User: The target is a putative zinc ribbon domain-containing protein from Enterobacterales, and the starting design is a 77-residue minibinder. How does it sit on the target?

Target: MSQHEQFCQACGMPMSAPDAHSASDKYCAYCSDSNGNLKPWEEAVSGLANFLDSWQKVGPEEAQKRAKRYLTAMPAWAHKADE

Starting design: MVLEFKRKALEVIDEVRKKRMSPKQKREKAQEFMIENSKIIKMLSFSEHKIFILAVASIVAEDSEEDEIVRQFKNAQ

Reply: The binder's helix 2 lies against target Gln6, Phe7 and the stretch around Ala73. Helix 3 covers a largely hydrophobic surface that includes target Met13, Phe51, Trp55 and Tyr70, while helix 4 and the preceding loop face target Arg66 and Arg69. All structures and binding effects here are computed predictions, not laboratory measurements.

User: What happens with leucine in place of the binder's Glu65?

Reply: Glu65, in helix 4, forms a salt bridge with target Arg69 but lies near the like-charged target Glu62. Predicted binding is about the same, so the start remains the running best. Leucine only grazes target Glu62 and Arg66, and binder Gln72 loses its hydrogen bond. Removing an attraction and a repulsion together may even out.

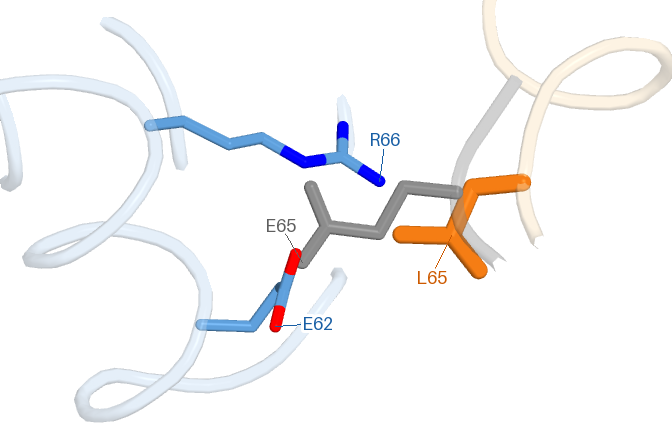
Leucine in place of Glu65 near target Glu62 and Arg66, with the old side chain gray, the new one orange and target residues blue. These views use one predicted model apiece and draw its polar contacts as dashes; the text follows the consensus of the predictions, so the two can differ.

User: And leucine in place of Gln31?

Reply: This helix 2 glutamine hydrogen-bonds to the backbone of target Ala73. The mutant is predicted to bind more weakly and is set aside. It has no reliable pose, but leucine's inability to make that bond is a plausible cause.

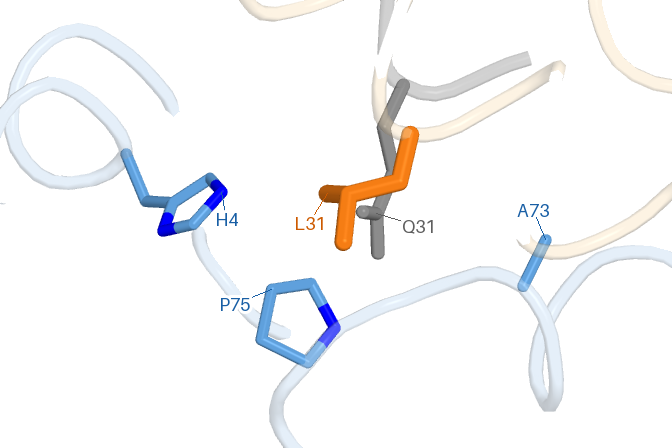
Leucine in place of Gln31, with target His4, Ala73 and Pro75.

User: What about glutamate in place of both Ile35 and Gln72?

Reply: Ile35 in helix 2 brushes target Phe7, and Gln72 in helix 4 hydrogen-bonds to target Arg66. The prediction hardly moves. Glu35 stays marginal, Glu72 bonds to target Gln56, and binder Glu65 gains a salt bridge to Arg66, perhaps an even trade.

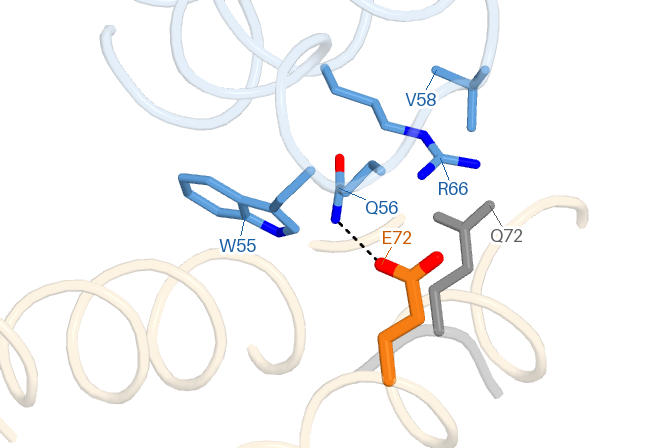
Glutamate in place of Gln72, with target Trp55, Gln56, Val58 and Arg66.

User: Glutamine in place of Ile35, with aspartate in place of Ile69?

Reply: Ile35 is at the edge of target Phe7, while Ile69 in helix 4 rests against target Arg66. Expected binding stays level. Gln35 finds no lasting partner, and Asp69 forms salt bridges with target Arg66 and Arg69. These may only repay the lost packing and the cost of drawing charges out of water.

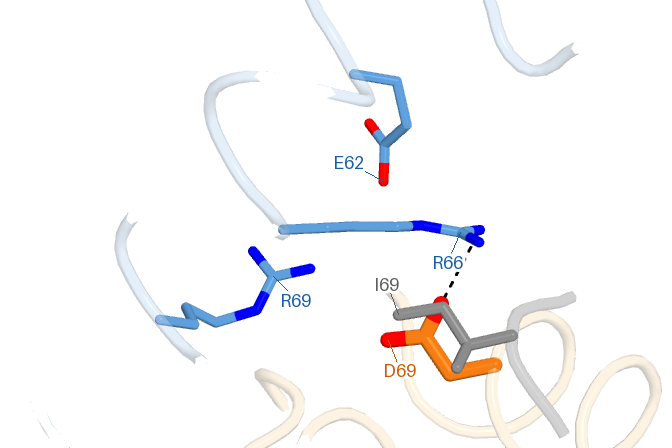
Aspartate in place of Ile69, with target Glu62, Arg66 and Arg69.

User: How do glutamine in place of Phe46 and phenylalanine in place of Glu65 fare?

Reply: Phe46 in helix 3 lightly touches target Asp19 and Tyr30, and Glu65 pairs with target Arg69. The result is a predicted loss, with no trustworthy pose to explain it. Leucine is tolerated at 65, so losing that charge alone seems an unlikely cause, but neither substitution can be singled out.

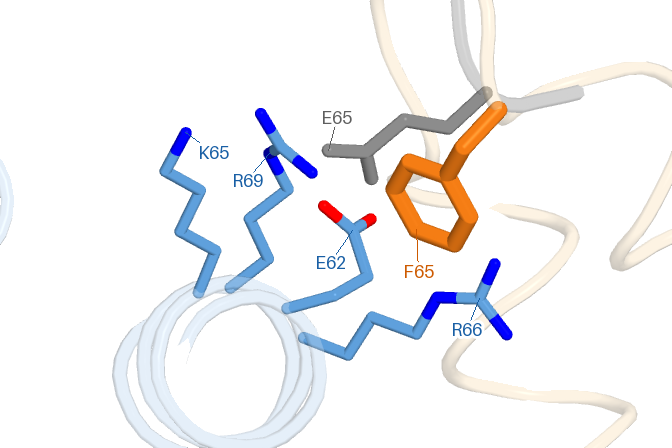
Phenylalanine in place of Glu65, with target Glu62, Lys65, Arg66 and Arg69.

User: What does glutamine in place of Ser47 do?

Reply: Ser47, in helix 3, has no stable contact with the target. Modelled binding is essentially unchanged. Glutamine makes none either, probably staying in solvent.

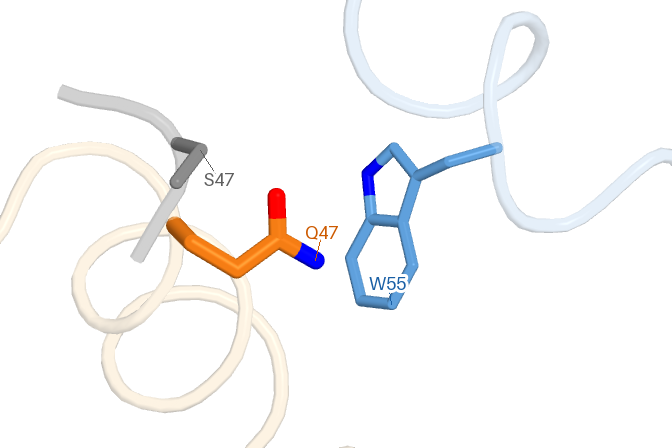
Glutamine in place of Ser47, with target Trp55.

User: Alanine in place of Val60, plus isoleucine in place of Gln72?

Reply: Val60 in helix 3 leans on target Arg69, and Gln72 bonds to target Arg66. This mutant is less likely to bind, by the model, and its placement is uncertain. Alanine offers less packing surface and isoleucine has no polar tip, so either or both could be responsible.

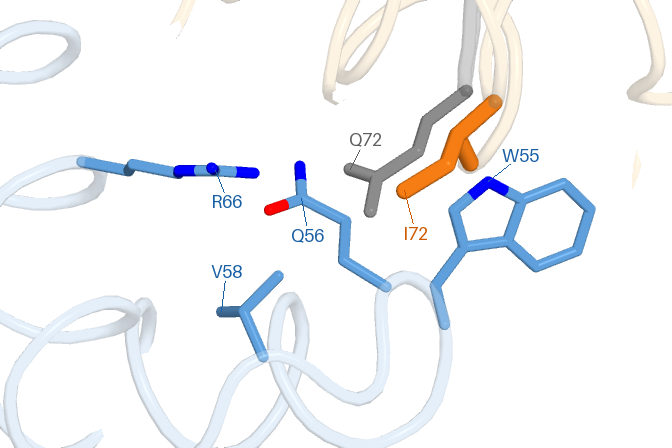
Isoleucine in place of Gln72, with target Trp55, Gln56, Val58 and Arg66.

User: What about isoleucine in place of Gln31 and proline in place of Ile35?

Reply: Gln31 bonds to the backbone of target Ala73, and Ile35 skims target Phe7. The pair is expected to hurt. No dependable pose emerges, but isoleucine cannot keep that hydrogen bond and proline may distort helix 2. Their effects cannot be separated.

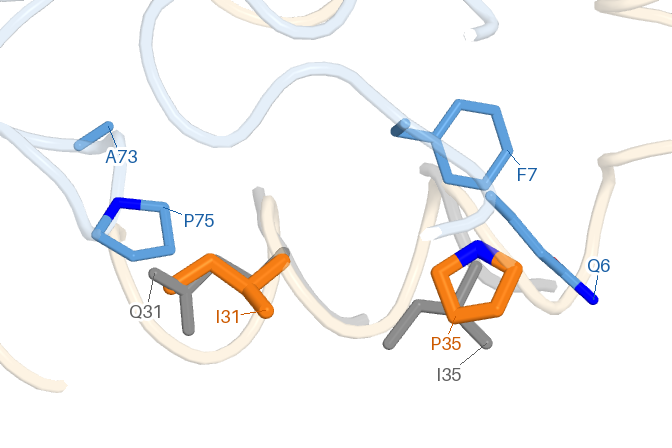
Isoleucine in place of Gln31 and proline in place of Ile35, with target Gln6, Phe7, Ala73 and Pro75.

User: And leucine in place of Ile53?

Reply: Ile53, in helix 3, nestles against target Leu48, Phe51 and Tyr70. The model rates the mutant about equal to the start. Leucine keeps the contacts with both aromatic rings, suggesting that a similarly sized hydrophobic side chain suffices.

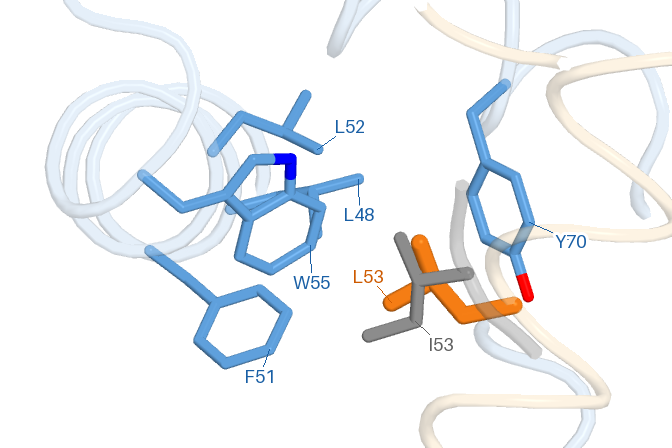
Leucine in place of Ile53, with target Leu48, Phe51, Leu52, Trp55 and Tyr70.

User: Phenylalanine in place of Ile41, with aspartate in place of the binder's Glu62?

Reply: Ile41 in helix 2 contacts target Phe7, and the loop residue Glu62 lies against target Arg69 in a salt bridge. There is no clear predicted change. Phe41 reaches target Pro14 as well as Phe7, while the shorter Asp62 scarcely reaches Arg69, so the two may offset each other.

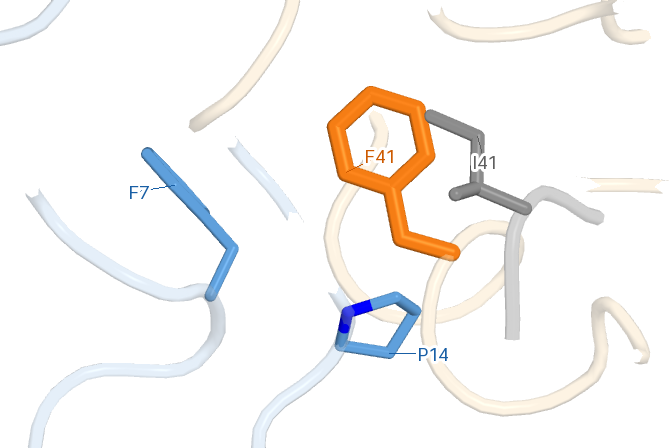
Phenylalanine in place of Ile41, with target Phe7 and Pro14.

User: What about glutamate in place of Gln72 on its own?

Reply: Gln72 hydrogen-bonds to target Arg66, and predicted binding holds steady when it is replaced. Glu72 only brushes target Gln56, so the original bond appears dispensable.

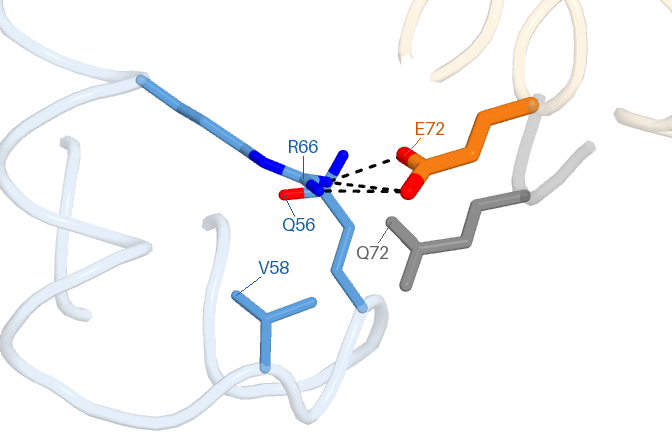
Glutamate in place of Gln72, with target Gln56, Val58 and Arg66.

User: And tyrosine in place of Ser47?

Reply: Ser47 lacks a steady target partner, and the substitution is neutral in the model. Even the large ring finds no lasting contact, which suggests this position lies outside the working interface.

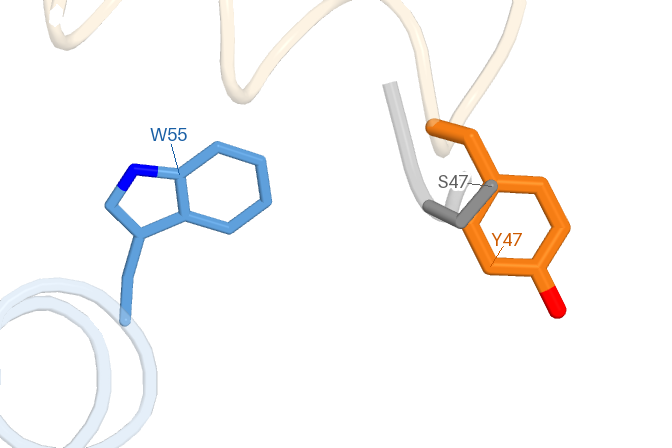
Tyrosine in place of Ser47, with target Trp55.

User: How does alanine in place of Ser38 fare?

Reply: Ser38, in helix 2, hydrogen-bonds to target Gln6 and touches Phe7. Computed binding is much the same, leaving the start as the running best. Alanine makes only glancing contact with Gln6, so serine's interactions probably contribute little.

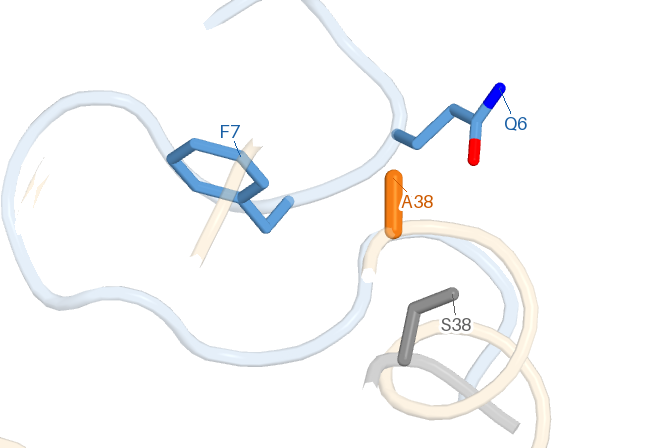
Alanine in place of Ser38, with target Gln6 and Phe7.

User: What about arginine in place of Gln31 and isoleucine in place of Phe52?

Reply: Gln31 bonds to the backbone of target Ala73, and Phe52 in helix 3 sits on target Gly12. This is a large predicted gain, and the mutant becomes the running best. Arg31 hydrogen-bonds to the backbone of target Thr72 and lies along Ala73, Met74 and Pro75, while Ile52 meets target Pro14. Binder His49 also gains a bond to the backbone of target Cys11, though binder Met34 loses touch with target Met74.

Arginine may suit this spot because it donates hydrogen bonds, unlike leucine or isoleucine, and offers more packing length than glutamine. The smaller Ile52 may let helix 3 settle differently. Neither substitution appears alone, so the credit belongs to the pair.

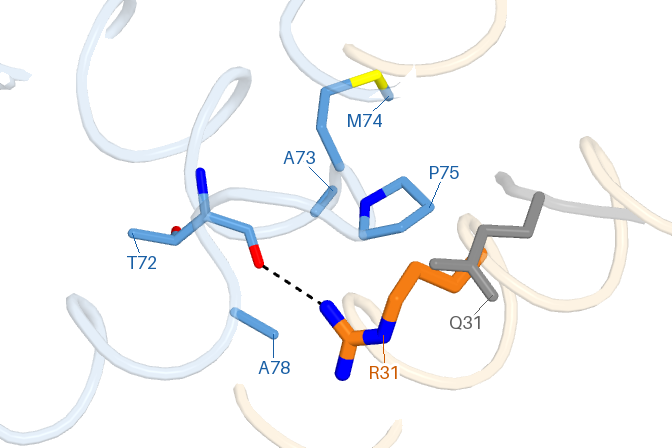
Arginine in place of Gln31, with target Thr72, Ala73, Met74, Pro75 and Ala78.

User: On that background, what does leucine in place of Ala57 do?

Reply: Ala57, in helix 3, only just reaches target Tyr70. The mutant is predicted to bind more tightly and takes over as the running best. Leu57 presses against target Arg66 and Tyr70, and binder Met34 regains target Met74. The larger side chain probably fills space that alanine leaves beside the tyrosine ring and the arginine's hydrocarbon stem.

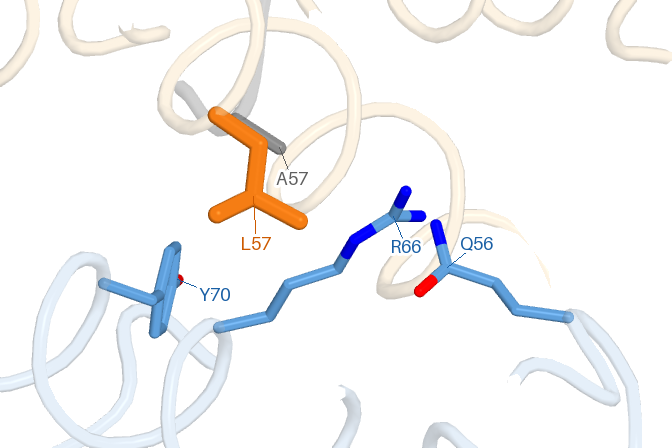
Leucine in place of Ala57, with target Gln56, Arg66 and Tyr70.

User: And arginine in place of Ser38, with glycine in place of Lys42?

Reply: In the running best, Ser38 bonds to target Gln6 and touches both it and Phe7. Lys42, also in helix 2, contacts Gln6 and makes a backbone hydrogen bond to target Ser16. Together the substitutions are expected to help, and both carry forward. Arg38 lies against Gln6 and Phe7 without serine's hydrogen bond, and Gly42 keeps the backbone bond. Arginine may cover more surface while glycine makes room, but the contacts do not clearly explain the gain or apportion it.

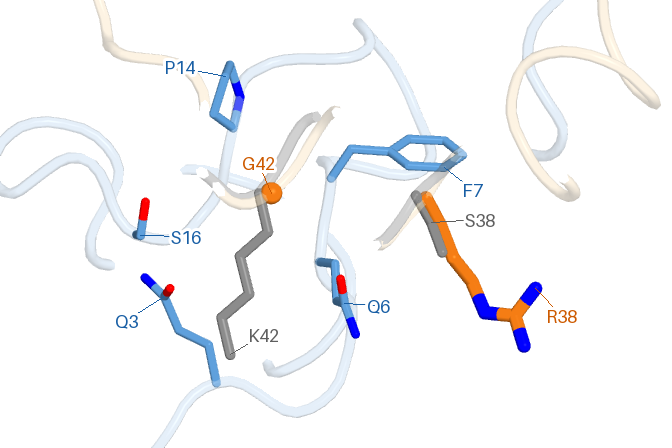
Arginine in place of Ser38 and glycine in place of Lys42, with target Gln3, Gln6, Phe7, Pro14 and Ser16.

User: What about serine in place of Gly42 and leucine in place of His49?

Reply: Gly42 has its backbone bond to target Ser16. His49, in helix 3, touches target Cys11 and Met13 and bonds to the Cys11 backbone. Predicted binding is comparable, so the running best stands. Ser42 retains the Ser16 bond and adds contact with target Gln6, while Leu49 keeps only Met13. Histidine's bond may be dispensable, or serine may compensate for it.

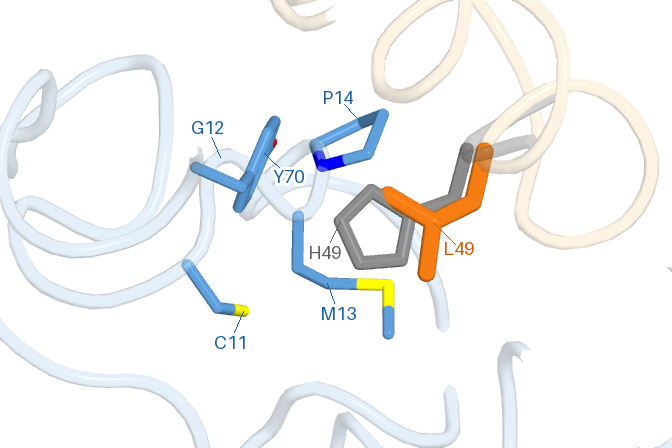
Leucine in place of His49, with target Cys11, Gly12, Met13, Pro14 and Tyr70.

User: Which design is best overall, and what does this target want from a binder?

Reply: The best has arginine in place of both Gln31 and Ser38, glycine in place of Lys42, isoleucine in place of Phe52 and leucine in place of Ala57. By the model it is far more likely to bind than the start, and its interface is confidently predicted.

Final design: MVLEFKRKALEVIDEVRKKRMSPKQKREKAREFMIENRKIIGMLSFSEHKIIILAVLSIVAEDSEEDEIVRQFKNAQ

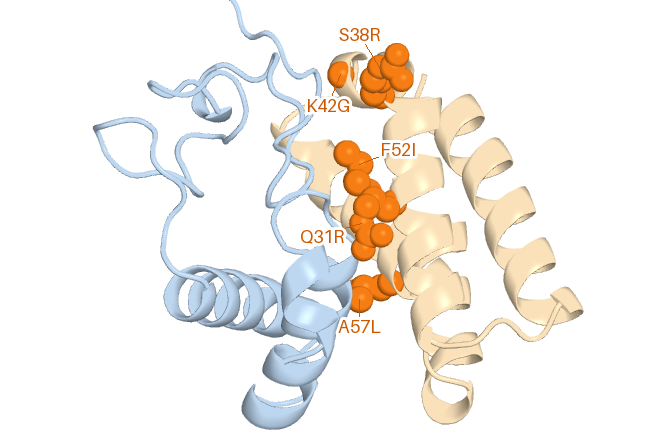
The final complex, with the target pale blue, the binder pale orange and side chains that differ from the start as orange spheres.

The predictions favor a hydrophobic face on helix 3: Ile52 against target Pro14, isoleucine or leucine at 53 against target Phe51 and Tyr70, and Leu57 against target Arg66 and Tyr70. On helix 2 they favor a long hydrogen-bond donor at 31 that reaches the target backbone at Thr72 and Ala73, as arginine does in combination with Ile52. Binder Met34 and Ile41 cover target Phe7, joined by Arg38 when paired with a small residue at 42.

Acidic binder residues at 62, 65 and 68 complement target Arg66 and Arg69, although adding negative charge nearby brings no predicted gain, and neither does enlarging position 47. The predictions argue against an aliphatic residue at 31. They also disfavor, only as pairs, Ile31 with Pro35, Gln46 with Phe65, and Ala60 with Ile72.